Reading the interface between a nanobody and a Streptomyces NIPSNAP protein

Our target is a NIPSNAP domain-containing protein from an unclassified Streptomyces, possibly a single domain of it: MITCHLRYEIDPRQVSAFEEYVTGWIPIVNRLGGTHHGCFLPSEGANDIAYALFSFPSLAAYESYREAIRRDAEARGLWQLSEQTGCIRRFDRTFLRPVTGVTGARATA

Our starting binder is this nanobody: QVQLVESGGGLVQVGGSLRLSCVVSGSTVDLKPMGWYRQAPGKRREMVADIFLVGVPVYAGSVKGRFTISRDNAKKTSYLQMNNVKPEDTGVYYCRLRNYYDYWGQGTQVTVSS

In silico complex, binder last:
Amino acid sequence: MITCHLRYEIDPRQVSAFEEYVTGWIPIVNRLGGTHHGCFLPSEGANDIAYALFSFPSLAAYESYREAIRRDAEARGLWQLSEQTGCIRRFDRTFLRPVTGVTGARATA
Amino acid sequence: QVQLVESGGGLVQVGGSLRLSCVVSGSTVDLKPMGWYRQAPGKRREMVADIFLVGVPVYAGSVKGRFTISRDNAKKTSYLQMNNVKPEDTGVYYCRLRNYYDYWGQGTQVTVSS
Repeated sequence: MITCHLRYEIDPRQVSAFEEYVTGWIPIVNRLGGTHHGCFLPSEGANDIAYALFSFPSLAAYESYREAIRRDAEARGLWQLSEQTGCIRRFDRTFLRPVTGVTGARATA
Repeated sequence: QVQLVESGGGLVQVGGSLRLSCVVSGSTVDLKPMGWYRQAPGKRREMVADIFLVGVPVYAGSVKGRFTISRDNAKKTSYLQMNNVKPEDTGVYYCRLRNYYDYWGQGTQVTVSS
């Protein structure tokens, strides 16, 4: 099990467009073998930092997901939304090992 | 209890114009991307256009420059303006609302005749 952590530096004047972008990935991730853990917009503090988390069973599953989104019309639409609005200035992608009970194969209710 | 109702389909001559409408009803709809898809007889359903809540449109290559998608968020309505229609535009046009759930309308027939 591997968790992808995304940290976004966004244009604070484009938060509405970013919210639409980042939430649009939820159904895409979920139907392409992942588990989406949520999106987090700026609230208190910095007005231009946002986060998203999602997991896959393995790096191999993540690579298959990456290949699938290249052909996905909904993913293409989200990329066009981002490009046209400039809502994302920069992002960092980090792969992490989740703690048991979040997304692990042995998670219990 | 979300319902999508298409209207405006019908017969149109080659080179003509037609405007489709899709009204979304229901008590809890977050109006994220609204879209139009079409299906010709014997073919797969294909994306025609999407429009995001913030007003950014996306088009299939085959309709770019001829079709225009728009939305009225207050009326929960999307519009597809079809200009310079071609015989290959014939098919059933479906409205789609993407949210956490995927909603489709019943479809409206568009027939392009010479």

We number sequentially along each chain, without an antibody numbering scheme. The site is helical, with one stretch of the target running from Ser16 to Arg31 and another from Glu74 to Thr85. The nanobody's CDR2 loop bridges both, with Phe52 lying against target Glu20, Gly77, Leu78 and Leu81, while CDR3 reaches target Glu74 and Ile26.

Nothing here is measured at the bench: every structure and every effect comes from computation. Each mutant is built on the reference, our best design so far, and compared with it. All changes are in the nanobody.

1. We begin with phenylalanine 52 to tyrosine, arginine 98 to lysine and asparagine 99 to arginine. Predicted binding is weaker. Tyr52 keeps the old packing and adds hydrogen bonds to the backbone of target Gly77 and Leu78. Lys98 still rests on target Glu74, and residue 99 still only grazes target Pro27. These contacts don't explain the loss, and we keep the starting design.

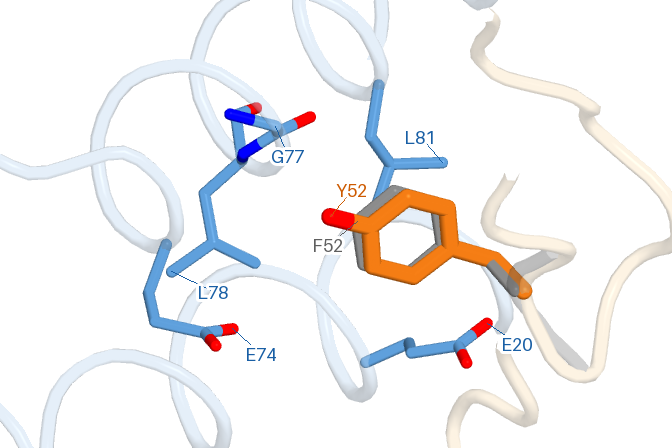
Phenylalanine 52 to tyrosine near Glu20, Gly77, Leu78 and Leu81, with the old side chain gray, the new one orange and target residues blue. In every panel, a dashed line is a polar contact in that particular model; the text counts only contacts that most of the models share.

2. Next come lysine 32 to arginine, phenylalanine 52 to histidine and leucine 53 to histidine. Computed binding goes down sharply, and the complex has no reliable arrangement. Lys32 only brushed the target, but Phe52 joined its two stretches and Leu53's backbone bonded to target Glu20. We cannot tell which change does the damage.

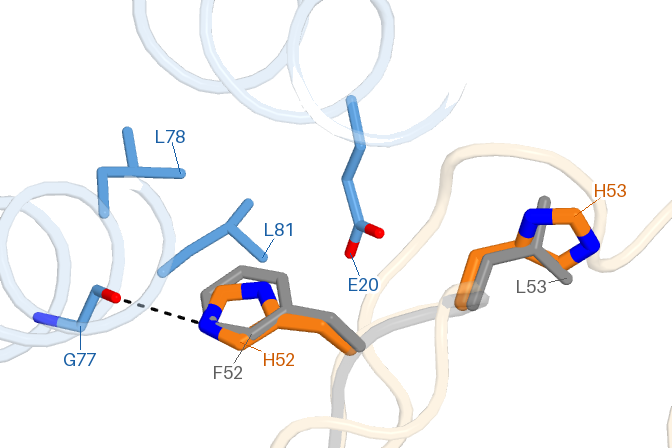
Phenylalanine 52 and leucine 53 to histidine, with target Glu20, Gly77, Leu78 and Leu81.

3. With lysine 32 to serine, arginine 98 to methionine and tyrosine 100 to asparagine, the modelled interaction gets much weaker. The nanobody can no longer be placed with confidence. Arg98 lay against target Glu74 and Tyr100 against target Ile26, so losing a charge and a ring together may loosen CDR3.

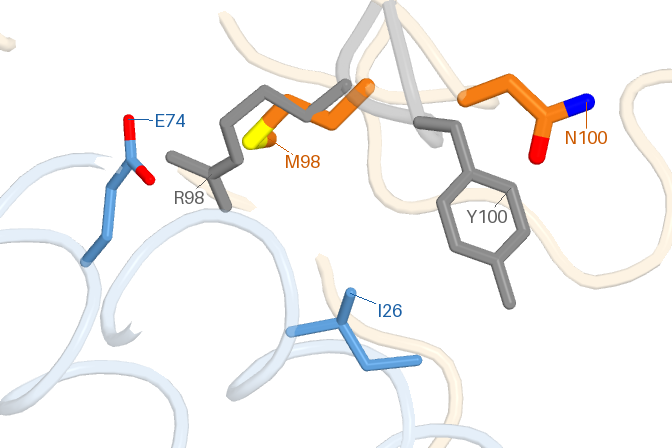
Tyrosine 100 to asparagine and arginine 98 to methionine, overlaid on the reference pose by target Ile26 and Glu74.

4. Now take proline 33 to leucine, in CDR1. Computed binding goes up. The proline just brushed target Glu20, and the leucine makes no consistent contact, so the effect looks indirect. Perhaps releasing proline's backbone constraint lets the loops settle differently. This mutant becomes the reference.

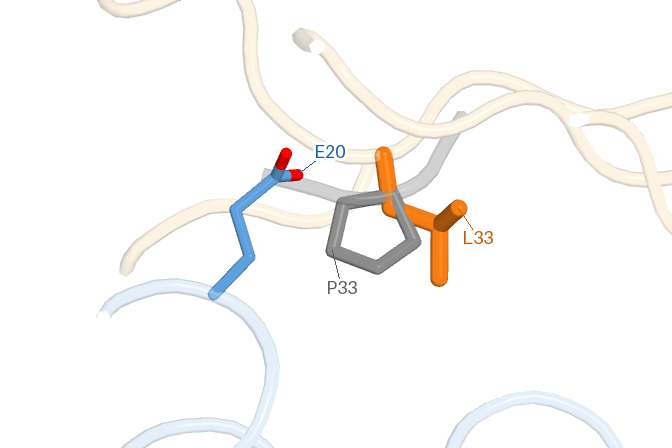
Proline 33 to leucine, with target Glu20.

5. For valine 58 to leucine, in CDR2, predicted binding is stronger. Both side chains lie against target Gly77 and Gln80. Glycine has no side chain and leaves a shallow hollow on a helix, which the longer leucine plausibly fills better. Leu58 joins Leu33 in the reference.

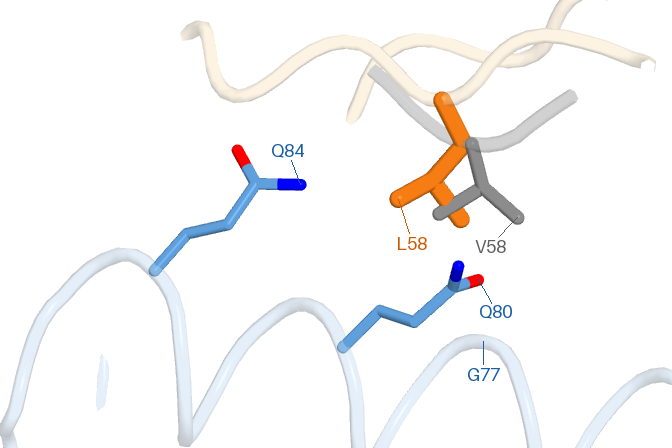
Valine 58 to leucine, with target Gly77, Gln80 and Gln84.

6. Here we have valine 54 to arginine, proline 57 to glycine and arginine 98 to lysine. Computed binding goes far down, leaving no dependable pose. Val54 sat against target Ser16 and Ala17, Pro57 skimmed target Gln84, and Arg98, in this reference, forms a salt bridge with target Glu74. Crowding, a floppier loop or altered charge pairing could each contribute.

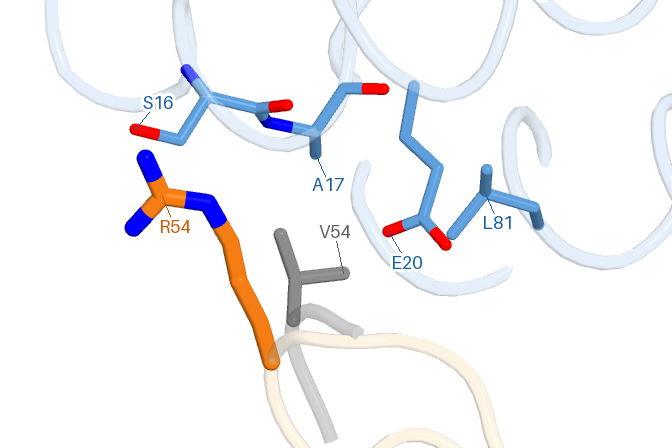
Valine 54 to arginine, overlaid on the reference pose by target Ser16, Ala17, Glu20 and Leu81.

7. Arginine 98 to tyrosine, by itself, makes the modelled interaction much weaker. The ring settles on target Pro27, but the packing and salt bridge with target Glu74 are gone. Arginine sits close to the like charge of target Arg31, yet pairing with Glu74 apparently more than repays that cost.

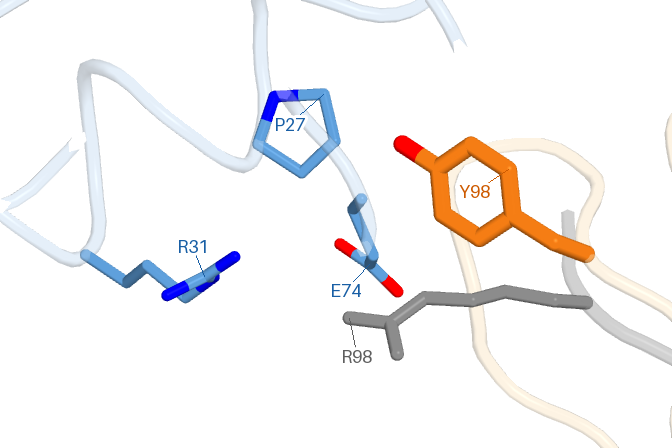
Arginine 98 to tyrosine, with target Pro27, Arg31 and Glu74.

8. Further along CDR3, tyrosine 100 to leucine leaves predicted binding about the same. In this reference the tyrosine has no lasting contact, whereas leucine meets target Ile26. The two nonpolar side chains suit each other, but an added contact need not bring a gain. We keep Tyr100.

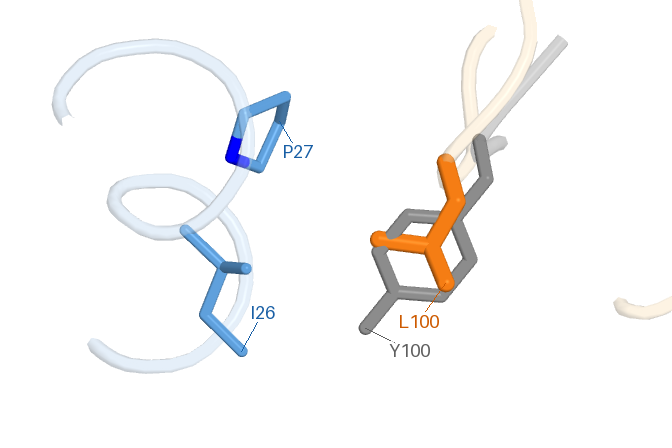
Tyrosine 100 to leucine, with target Ile26 and Pro27.

9. Consider phenylalanine 52 to tyrosine, leucine 58 to histidine and arginine 96 to asparagine. Predicted binding is far weaker, and the placement becomes uncertain. Both nonpolar residues over target Gly77 become more polar, and neutral asparagine cannot make Arg96's salt bridge to target Glu74. We can't apportion the loss.

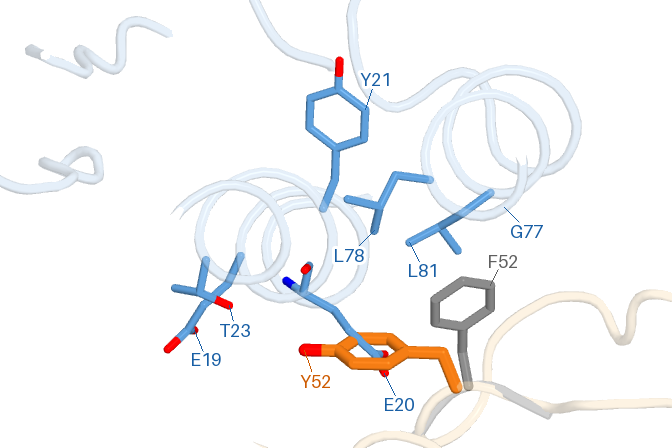
Phenylalanine 52 to tyrosine, overlaid on the reference pose by target Glu20, Gly77, Leu78 and Leu81.

10. After threonine 28 to aspartate, in CDR1, computed binding holds about level. Neither residue keeps in contact with the target, so the new charge presumably has little to act on. The reference stands.

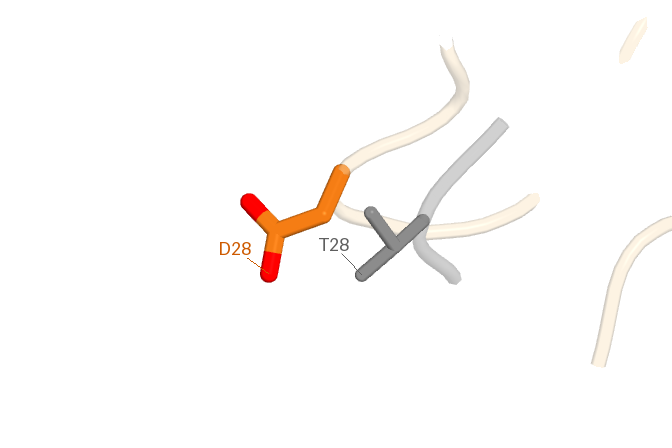
Threonine 28 to aspartate, with no target residue near enough to draw.

11. This mutant combines phenylalanine 52 to histidine, arginine 96 to histidine and tyrosine 100 to isoleucine. The modelled interaction gets far weaker, and no convincing complex emerges. Tyr100 had no stable contact to lose. However, histidine is smaller and more polar than Phe52 and, being mostly neutral, a poor substitute for Arg96 beside target Glu74.

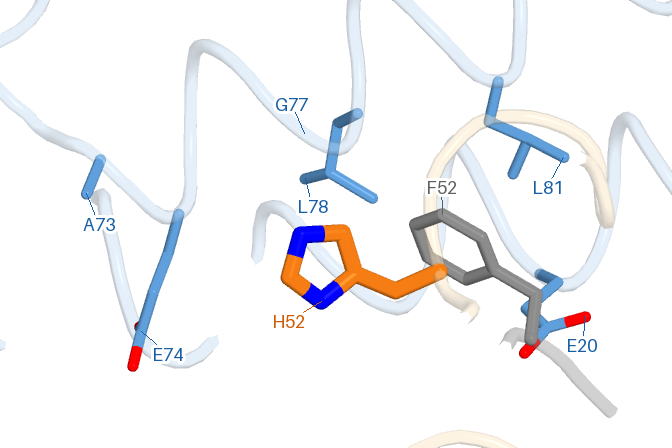
Phenylalanine 52 to histidine, overlaid on the reference pose by target Glu20, Glu74, Gly77, Leu78 and Leu81.

12. Within CDR2, we take leucine 53 to arginine, valine 54 to tyrosine and leucine 58 to valine. Computed binding goes down steeply, with no trustworthy pose. Residues 53 and 54 held target Glu20 through backbone hydrogen bonds, which a bulky ring at 54 might displace. Returning to Val58 also undoes an earlier gain.

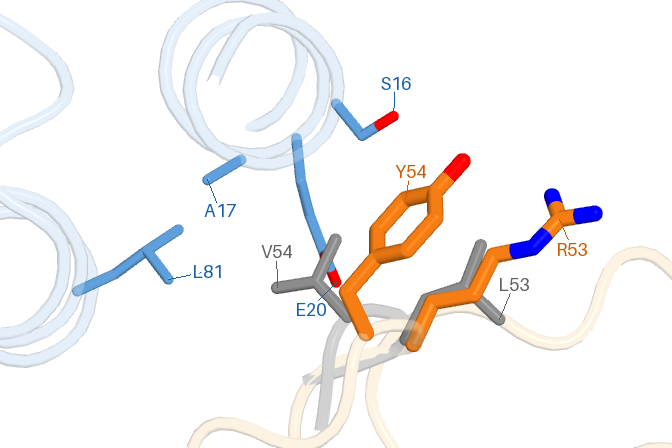
Valine 54 to tyrosine and leucine 53 to arginine, overlaid on the reference pose by target Ser16, Ala17 and Glu20.

13. What about leucine 53 to asparagine, valine 56 to isoleucine and tyrosine 100 to leucine? The modelled interaction is essentially unchanged. Asn53 keeps the bond to target Glu20, as a backbone contact can. Ile56 adds target Thr85 to valine's partners, Leu81 and Gln84, while Leu100 reaches target Thr23 and Ile26. The changes are tolerated together but not carried forward.

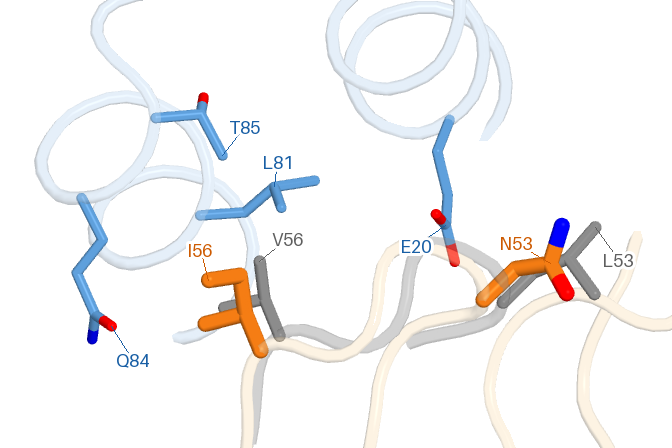
Valine 56 to isoleucine and leucine 53 to asparagine, with target Glu20, Leu81, Gln84 and Thr85.

14. With phenylalanine 52 to methionine, leucine 53 to tyrosine and tyrosine 100 to leucine, predicted binding is much weaker. The pose is too uncertain to read contacts from. Since Leu100 alone is neutral, suspicion falls on CDR2, where a flexible chain replaces the flat ring against target Leu78 and Leu81, and its neighbour grows bulkier.

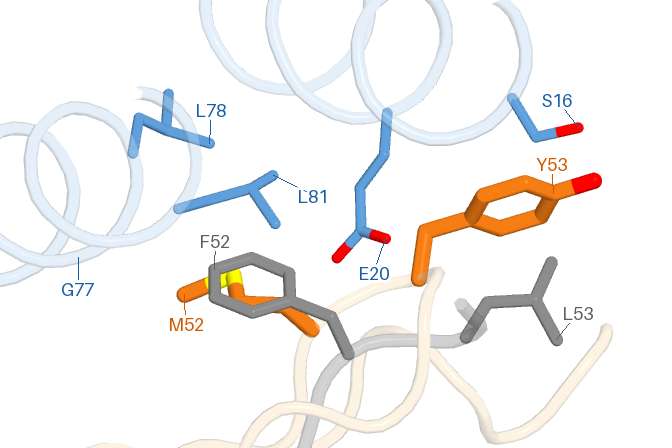
Phenylalanine 52 to methionine and leucine 53 to tyrosine, with target Ser16, Glu20, Gly77, Leu78 and Leu81.

15. On changing leucine 58 to glutamine, computed binding goes down a long way. Glutamine still touches target Gly77 but loses Gln80, and the nanobody's Val56 comes off target Gln84. An amide seems a poor filler for this patch, which supports the idea that leucine's nonpolar bulk matters.

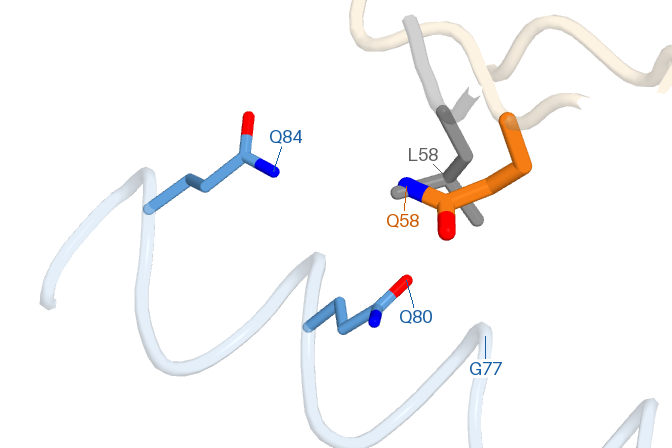
Leucine 58 to glutamine, with target Gly77, Gln80 and Gln84.

16. Now phenylalanine 52 to leucine, alone. The modelled interaction gets much weaker, and the nanobody has no well-defined position. Being hydrophobic is evidently not enough here. The broad, flat ring probably spans target Glu20, Gly77, Leu78 and Leu81 in a way a branched side chain cannot.

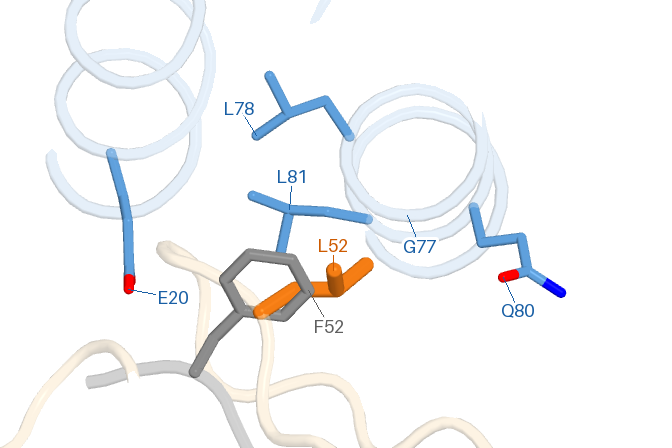
Phenylalanine 52 to leucine, overlaid on the reference pose by target Glu20, Gly77, Leu78 and Leu81.

17. We combine threonine 28 to aspartate, leucine 53 to arginine and tyrosine 100 to leucine. Predicted binding is stronger. Asp28 stays clear of the target, Arg53 keeps the backbone bond to target Glu20, and Leu100 meets target Ile26. The nanobody's Lys32 now also rests on Glu20, and its Arg98 on target Pro27. Asp28 and Leu100 were each neutral alone, and a positive charge might suit the surroundings of Glu20, but Arg53 shows no salt bridge and has not been tested alone. We credit the set, and all three enter the reference.

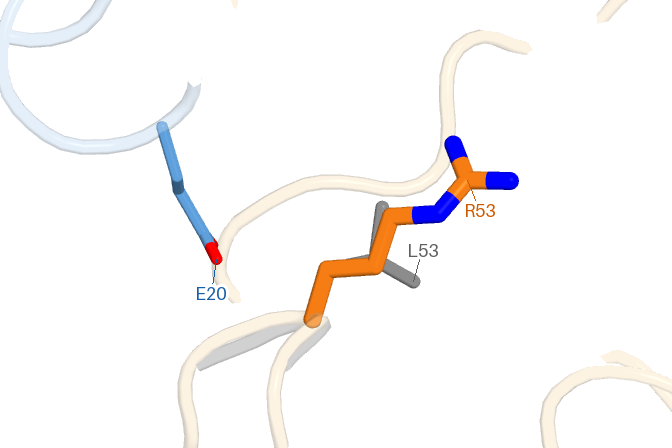
Leucine 53 to arginine, with target Glu20.

18. Valine 54 to tryptophan sends computed binding far down, and no credible pose remains. Valine fitted against the small target residues Ser16 and Ala17 while its backbone bonded to Glu20. There is probably no room for much more, consistent with the mutants carrying arginine or tyrosine here.

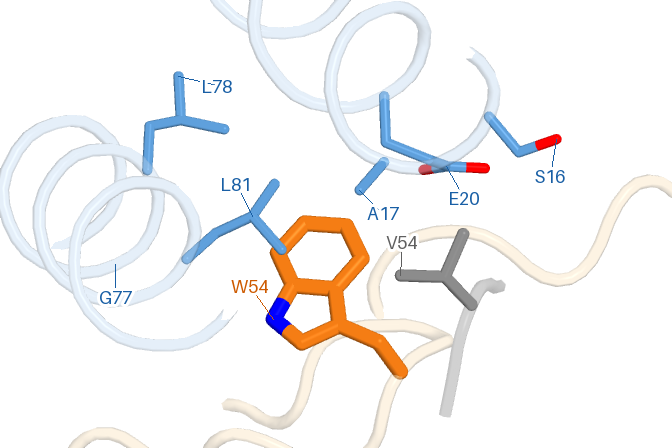
Valine 54 to tryptophan, overlaid on the reference pose by target Ser16, Ala17 and Glu20.

19. For phenylalanine 52 to histidine on its own, predicted binding is far weaker. Histidine still lies against target Glu20 and Leu81, and gains hydrogen bonds to Glu20 and the Gly77 backbone. But the packing against Gly77 and Leu78 disappears. New polar bonds apparently cannot make up for the lost nonpolar fit.

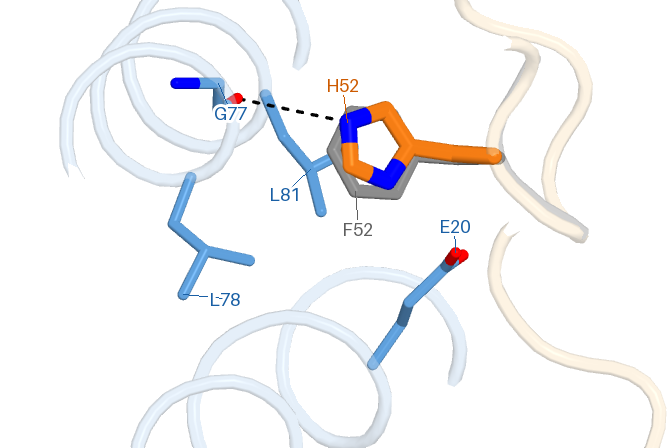
Phenylalanine 52 to histidine, with target Glu20, Gly77, Leu78 and Leu81.

Our best design is therefore mutant 17, carrying Asp28, Leu33, Arg53, Leu58 and Leu100. Its interface is confidently modelled, and its predicted binding is far stronger than at the start: QVQLVESGGGLVQVGGSLRLSCVVSGSDVDLKLMGWYRQAPGKRREMVADIFRVGVPLYAGSVKGRFTISRDNAKKTSYLQMNNVKPEDTGVYYCRLRNLYDYWGQGTQVTVSS

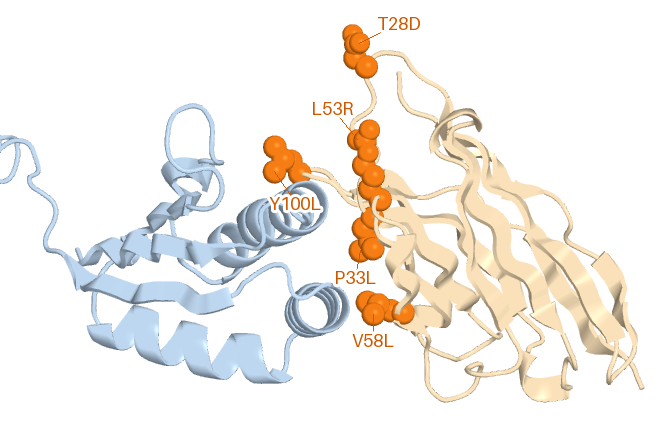
The final complex, with the target pale blue, the nanobody pale orange and side chains that differ from the start as orange spheres.

So what does this target want? The predictions favor a nonpolar, closely fitted CDR2: phenylalanine at 52 across target Glu20, Gly77, Leu78 and Leu81, leucine at 58 over Gly77 and Gln80, and compact valine at 54 against Ser16 and Ala17. Valine, or apparently isoleucine, suits position 56 beside target Leu81 and Gln84. The backbone at 53 and 54 should hold target Glu20, with some freedom in the side chain at 53.

In CDR3 they favor arginines at 96 and 98 paired with target Glu74, though only 98 is tested alone. Positions 28 and 100 look permissive, and leucine beats proline at 33 without a steady contact. They argue against bulk at 54, polar groups at 58, removing the charges facing Glu74, and trading away the Phe52 ring, even for extra hydrogen bonds.